A binder for this Bacteroidales outer membrane protein beta-barrel domain-containing protein has to fit against a largely greasy sheet of beta strands. The surface is uneven, with glycines lying among aromatic and branched side chains and a few charged groups. The starting design is a 64-residue minibinder made of two helices joined by an acidic loop.

Target sequence: MKKFVMMLMLAVFSLGAYAQTQQGQSAVGFNIGYGFDSKNATLGVDYRYCITDAVRLSPSLTYFVKNDNHSTWAIDLNAHYVVKLSEMFGFYPLAGLSLSFWNWDAGHGLSHNETRLGANIGLGGEVYATDNLSIGLEVKYNIIKDFDQAMLGVRVGYSF

Starting binder sequence: DYYEVALKALKAFLSILYSLEADVDDDEDDEMKSFVLAMLSFAISFVKYGIKVAEEEKEKEENQ

Here is the predicted structure of the unmutated complex.
Amino acid sequence: MKKFVMMLMLAVFSLGAYAQTQQGQSAVGFNIGYGFDSKNATLGVDYRYCITDAVRLSPSLTYFVKNDNHSTWAIDLNAHYVVKLSEMFGFYPLAGLSLSFWNWDAGHGLSHNETRLGANIGLGGEVYATDNLSIGLEVKYNIIKDFDQAMLGVRVGYSF
Amino acid sequence: DYYEVALKALKAFLSILYSLEADVDDDEDDEMKSFVLAMLSFAISFVKYGIKVAEEEKEKEENQ
């Protein structure tokens, strides 16, 4: 396991970075993650748009892979401030809003739908693996009444 | 200093990841433990690389 992670990092570092975060650049991404209080794996997709060379907006959709009887989805809108530390590595503080949709099926036609508004604060890192491909990592704290939690995600993105 | 702030942020990031790793190690009931520990191991290595990059770029700035 540890050797596989090291090999993956070395393979990523063998490629030069391109300006994937210049103003006007778009990206799409897929991520897998984990919520540390809910103990759910997550699956997500996002779109990213660079408003400037540093400021990036990212709408996203996340599905919490669930235990029985619940489904939870989240739609987030996050802003990133991208700090490029080298041609191959950037990191970004982030903040944003989260809108989560909770659906319970309690049987006999009783279903409860709740929508909860929350906020995100976090940090991410990204490696620009090729001209268009990035590998990223995010940790964020999702602030929702009664359900705040730390979340970790690993992302693959394609910039265009 | 730009790189100094970046280093502090990345070191805080690493500290958070170690704390999460310790919490997961203590939880014997988490059926997803292997998955989470693999993610954390990757994340820790990733952030250590970022710290190394920031230190190297800071050193270049100071040597010019």

All structures here are computational predictions, and every outcome is calculated from the modelled interface rather than measured. Each mutant is built on and compared with the template, the best design so far. Residues belong to the binder unless marked as the target's.

Predicted binding after changing leucine 20 to glutamate and phenylalanine 46 to histidine is far weaker. In the template, Leu20 in helix 1 meets target Phe36, while Phe46 in helix 2 covers target Gly125 and Gly136 among hydrophobic neighbours. The mutant has no reliable placement, plausibly because both substitutions bring polar groups to greasy surfaces.

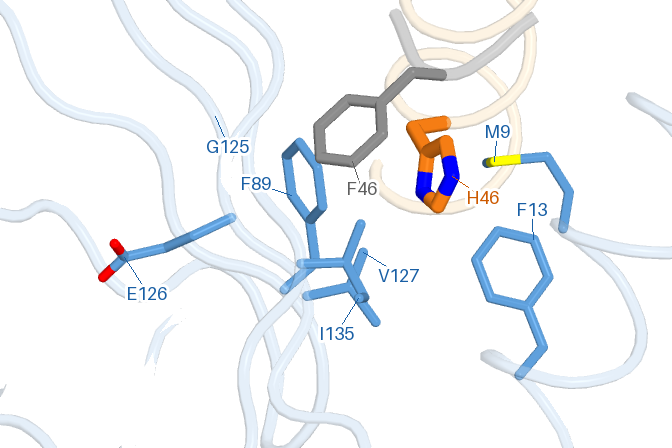
Phenylalanine 46 (gray) to histidine (orange), overlaid on the template's pose, with target residues including Phe89, Gly125 and Val127 in blue. Throughout, dashed lines are the polar contacts of just the one model drawn; the discussion ignores those that don't recur across predictions.

What phenylalanine 13 to isoleucine and alanine 43 to leucine produce is much weaker predicted binding. Phe13 in helix 1 spans target Leu123, Gly124, Leu137 and Val139, and Ala43 in helix 2 faces target Leu137 and Leu152. Both replacements are hydrophobic, yet no dependable complex emerges, which suggests a problem of shape.

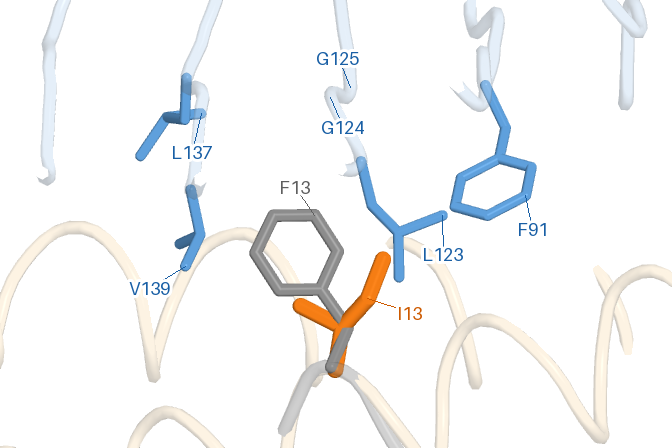
Phenylalanine 13 to isoleucine, near target Leu123, Gly124, Leu137 and Val139.

The mutant with aspartate 23 to arginine and valine 24 to isoleucine is a keeper, predicted to bind better, and becomes the template. Asp23, at the end of helix 1, has no lasting partner, whereas arginine offers a long, positive side chain that forms a salt bridge with target Asp37. In the loop, Ile24 retains valine's contact with target Phe36, and Glu28 gains contacts with target Tyr34 and Lys39. Either substitution could supply the gain.

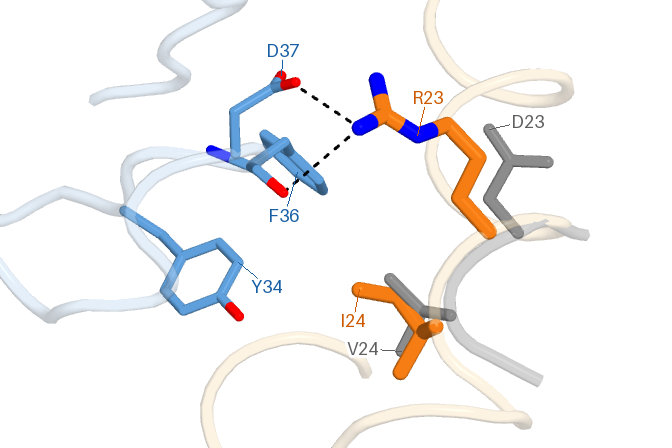
Aspartate 23 to arginine and valine 24 to isoleucine, with target Tyr34, Phe36 and Asp37.

Modelled binding after tyrosine 3 to phenylalanine and aspartate 27 to glutamate is weaker. Either ring at position 3 rests against target Leu85. Glu27 reaches target Lys39 for a salt bridge that Asp27 lacks in this template, but Glu28 loses target Tyr34 and Lys39, and Glu57 loses target Ser86. The new charge pair may simply displace other useful contacts.

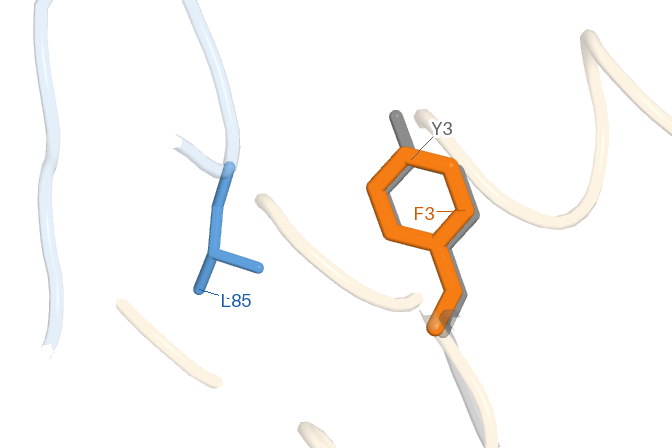
Tyrosine 3 to phenylalanine, beside target Leu85.

Alanine 43 to phenylalanine with serine 45 to glutamate produces far weaker predicted binding, with no trustworthy bound arrangement. Ser45 has no regular contact to lose, but Ala43 lies against target Leu137 and Leu152. Crowding there would fit the earlier leucine mutant too, although the added charge may contribute.

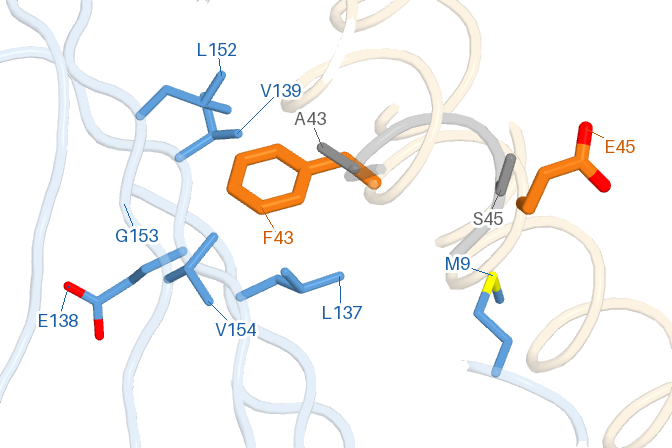
Alanine 43 to phenylalanine and serine 45 to glutamate, with target Leu137, Leu152 and Val154.

The mutant with valine 36 to alanine and methionine 39 to leucine binds better in the prediction and is the new template. In helix 2, Ala36 keeps target Tyr34 but gives up target Phe36. Met39 meets target Gly33 and Leu152, whereas Leu39 covers target Ile32, Gly33, Tyr34 and Val154. A smaller residue one turn from the leucine may let the helix settle against this strand.

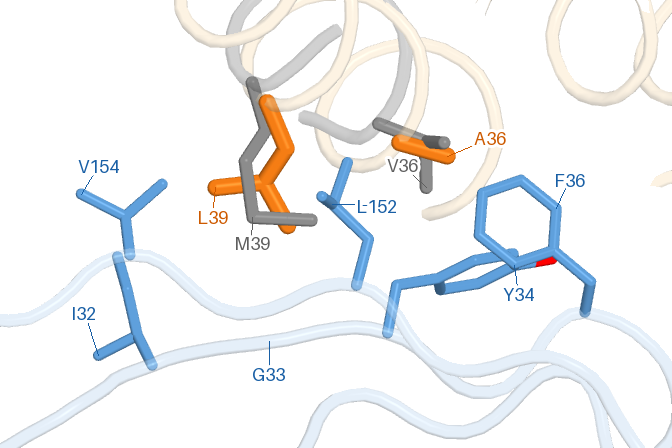
Valine 36 to alanine and methionine 39 to leucine, with target Ile32, Gly33, Tyr34 and Phe36.

Computed binding after alanine 6 to leucine and leucine 10 to glutamate is far weaker. In the template's first helix, Ala6 touches target Leu85 and Phe91, and Leu10 meets target Phe89 and Phe91. The mutant cannot be placed with confidence, perhaps because of the extra bulk, the cost of burying a carboxylate, or both.

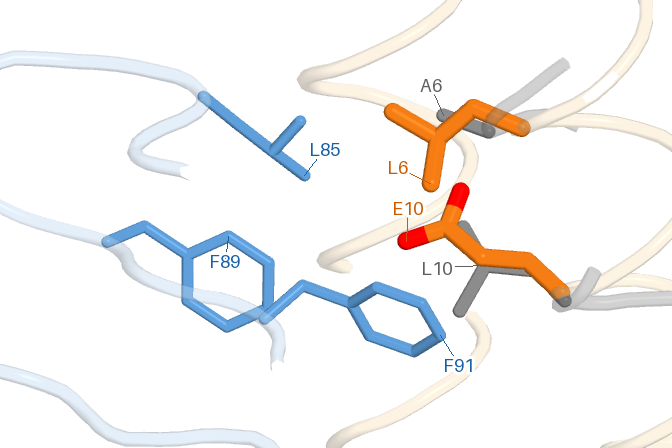
Alanine 6 to leucine and leucine 10 to glutamate, with target Leu85, Phe89 and Phe91.

What alanine 43 to glycine and tyrosine 49 to phenylalanine produce is tighter predicted binding, and both are carried forward. Gly43 gives up target Leu152 and only grazes target Leu137, while Leu17 picks up target Leu152. Phe49 keeps tyrosine's contacts with target Phe89 and Val127 and adds target Met88. Removing a methyl may ease a close approach, and removing a hydroxyl may suit the greasy patch.

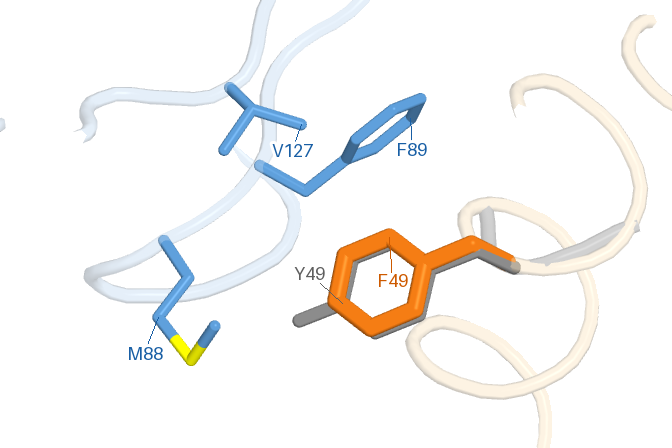
Tyrosine 49 to phenylalanine, with target Met88, Phe89 and Val127.

The mutant with phenylalanine 46 to valine and glycine 50 to alanine is dropped, as it is predicted to bind far worse. Phe46 reaches target Phe89 and the target strands around Gly125 and Gly136, where absent side chains leave room for a ring. Valine, apparently too short, holds none of these contacts. Ala50 meets target Phe89 more fully than glycine does, but Phe49 loses target Val127.

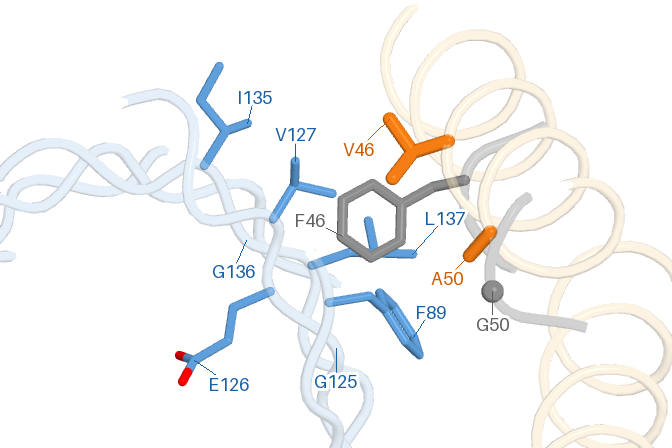
Phenylalanine 46 to valine and glycine 50 to alanine, with target Phe89, Gly125, Val127 and Gly136.

Predicted binding after phenylalanine 35 to methionine and phenylalanine 46 to valine is weaker. Val46 only skims the patch that the ring covers, and Met35 keeps target Tyr34 and Ala41 but loses target Ile32 and Gly33. The setback is smaller than in the previous mutant, so the substitution accompanying Val46 appears to matter too.

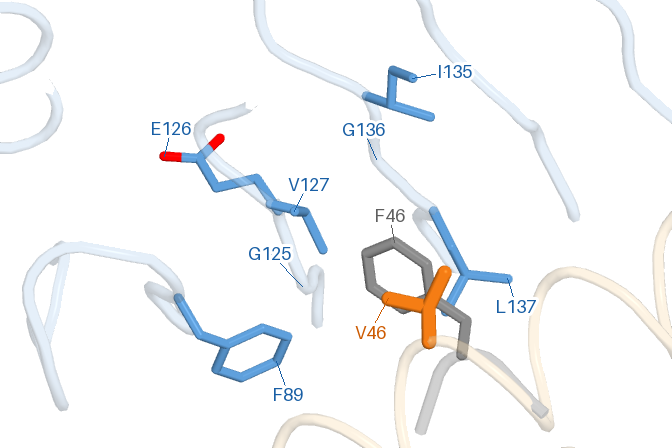
Phenylalanine 46 to valine, with target Phe89, Gly125 and Val127.

Alanine 36 to leucine with valine 47 to leucine yields weaker modelled binding. Leu36 adds target Phe36, and Leu47 firms up a marginal contact with target Leu137. However, Ile24 loses target Phe36, and both Phe35 and Leu39 lose target Ile32. The larger side chains seem to gain their contacts at the expense of others.

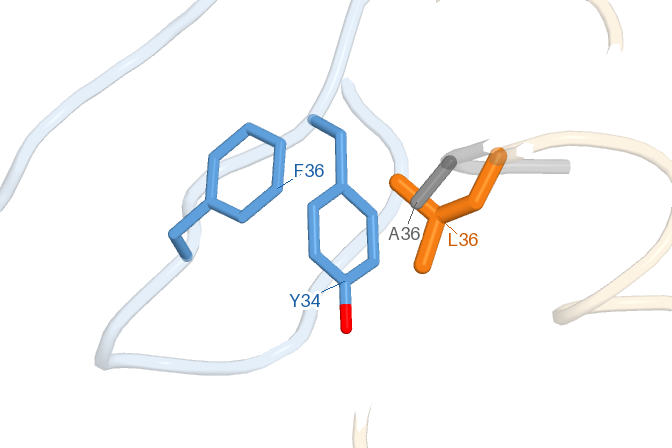
Alanine 36 to leucine, beside target Tyr34 and Phe36.

The mutant with tyrosine 2 to aspartate and leucine 20 to valine is set aside, with far worse predicted binding and no reliable placement. Tyr2 lies against target Val83 and hydrogen bonds to the backbone of target Lys84, while Leu20 meets target Phe36 and Ala150. Shortening both may loosen helix 1 at each end.

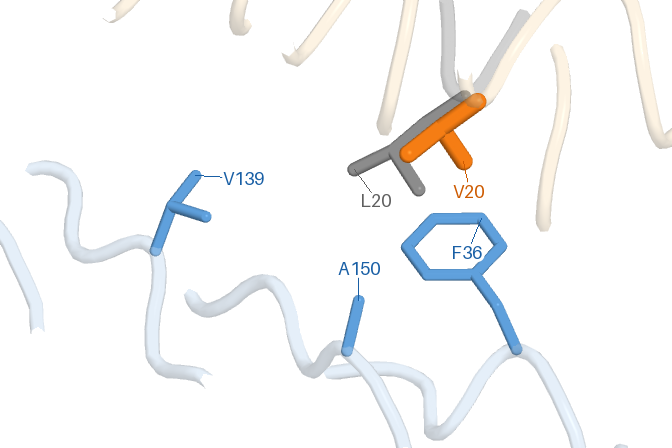
Leucine 20 to valine, with target Phe36, Val139 and Ala150.

Computed binding after leucine 17 to isoleucine and phenylalanine 46 to leucine is about the same, so the template stays. Position 17 trades target Leu152 for target Leu137. Leu46 preserves much of the ring's footprint, including target Gly125 and Gly136. Set beside valine and histidine, this suggests that hydrophobic reach matters more here than aromaticity.

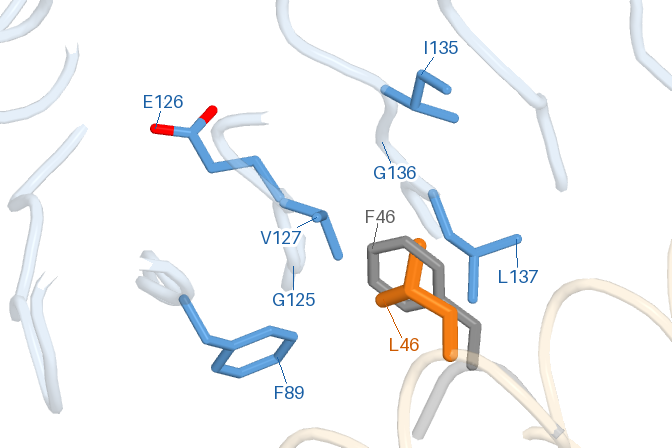
Phenylalanine 46 to leucine, with target Phe89, Gly125, Gly136 and Leu137.

What alanine 6 to leucine and phenylalanine 13 to leucine produce is much weaker predicted binding. Leu6 exchanges target Phe91 for target Val83. Leu13 keeps target Leu123 and Val139 but loses target Gly124 and Leu137. A flat ring may cover that glycine better, though bulk at position 6 is also suspect.

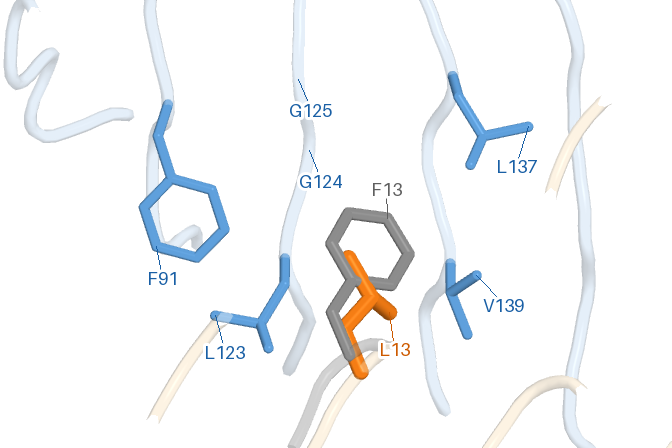
Phenylalanine 13 to leucine, with target Leu123, Gly124, Leu137 and Val139.

The mutant with alanine 36 to histidine and phenylalanine 46 to valine is discarded, being predicted to bind far worse. No convincing complex is found. Valine presumably leaves Phe46's patch uncovered again, while histidine puts a larger, polar group where alanine fits against target Tyr34.

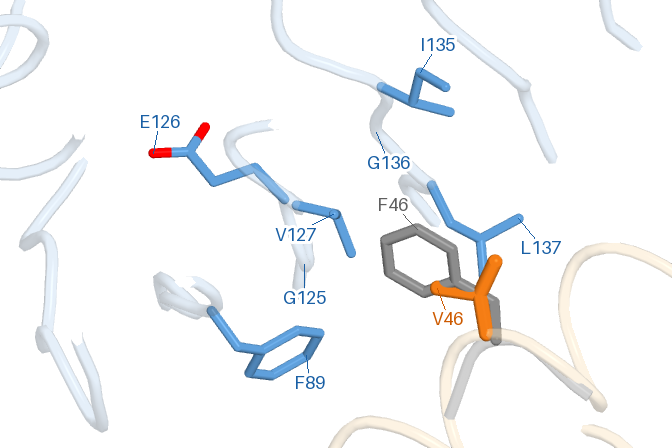
Phenylalanine 46 to valine, overlaid on the template's pose, with target Phe89, Gly125 and Gly136.

Predicted binding after alanine 9 to glycine and glutamate 28 to leucine is stronger, making this mutant the template. Ala9 rests on target Phe91, whereas Gly9 only brushes target Phe91 and Leu123. Glu28 has no persistent contact by this stage, but Leu28 lies along target Lys39, which also gains a salt bridge from Asp25. The loop may now suit both the lysine's hydrocarbon stem and its charged tip, although the glycine's share is unknown.

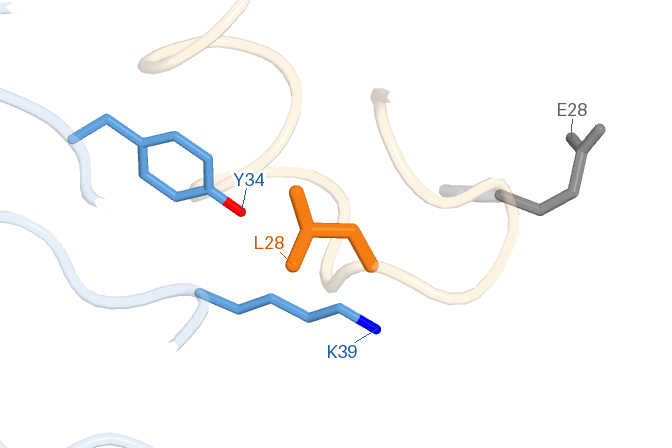
Glutamate 28 to leucine, with the earlier binder overlaid on the new pose, beside target Tyr34 and Lys39.

Aspartate 1 to serine with leucine 20 to methionine leaves modelled binding essentially unaltered, and neither is kept. Position 1 makes no lasting contact either way. Met20 retains target Phe36 and adds target Val139 and Ala150, so the flexible chain seems tolerated, but its wider reach brings no evident gain.

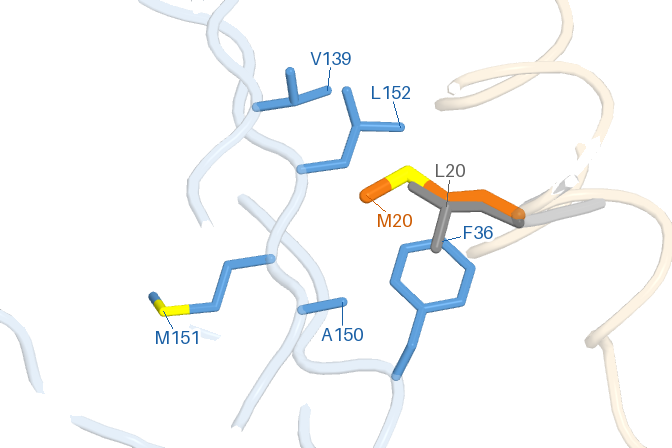
Leucine 20 to methionine, with target Phe36, Val139 and Ala150.

The mutant with alanine 6 to serine and phenylalanine 42 to glutamine is dropped for weaker predicted binding. Ser6 still meets target Leu85, but Gln42 loses the ring's contact with target Val154, and Phe46 loses target Ile135. Both substitutions add polarity, which probably suits these hydrocarbon partners poorly.

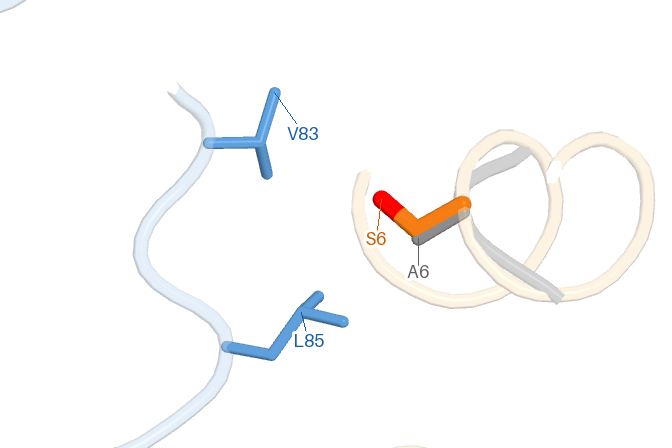
Alanine 6 to serine, near target Val83 and Leu85.

Computed binding after leucine 20 to phenylalanine and isoleucine 24 to alanine is weaker. Phe20 extends beyond target Phe36 to target Val139, Ala150 and Leu152, but Ala24 scarcely reaches target Phe36. Leu17 also loses target Leu152, and Asp25 loses its salt bridge to target Lys39. The ring may crowd Leu17, or the loop may need isoleucine as an anchor.

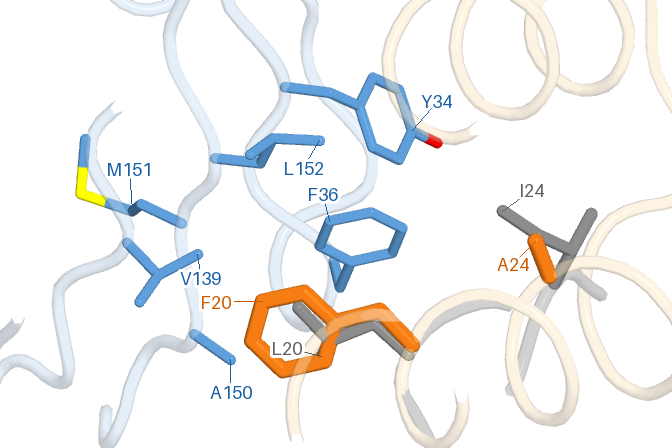
Leucine 20 to phenylalanine and isoleucine 24 to alanine, with target Phe36, Val139, Ala150 and Leu152.

The best design overall is the template carrying Gly9, Arg23, Ile24, Leu28, Ala36, Leu39, Gly43 and Phe49. It is predicted to bind far better than the starting design, and its interface is modelled with confidence.

Final binder sequence: DYYEVALKGLKAFLSILYSLEARIDDDLDDEMKSFALALLSFGISFVKFGIKVAEEEKEKEENQ

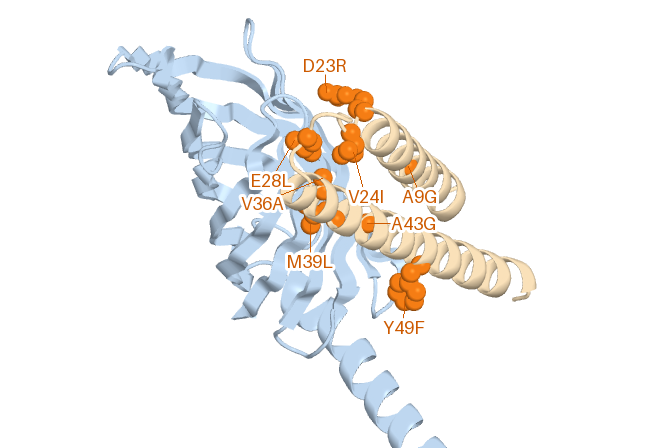
The final complex, with the target in pale blue, the binder in pale orange and side chains that differ from the start as orange spheres.

For this target, the predictions favor broad hydrophobic side chains over the sheet's glycines: Phe13 at target Gly124, Phe46 (or perhaps leucine) at target Gly125 and Gly136, and Phe35 and Leu39 at target Gly33. Leu10, Phe42 and Phe49 extend that greasy face, and Tyr2 holds its edge at target Val83 and Lys84. Near target Phe36, they favor leucine or methionine at position 20 with isoleucine at 24. Between the large residues, small ones fare best, with alanine at 6 and 36 and glycine at 9 and 43.

Charge is favored in and beside the loop, where Arg23 pairs with target Asp37, and Asp25 pairs with target Lys39 alongside Leu28. Because substitutions come in pairs, each positional preference remains an inference. Taken together, the predictions argue against bulk at 6, 36 and 43, loss of the ring at 13, valine at 20 or 46, and polar or charged side chains at 10, 20, 42 and 46.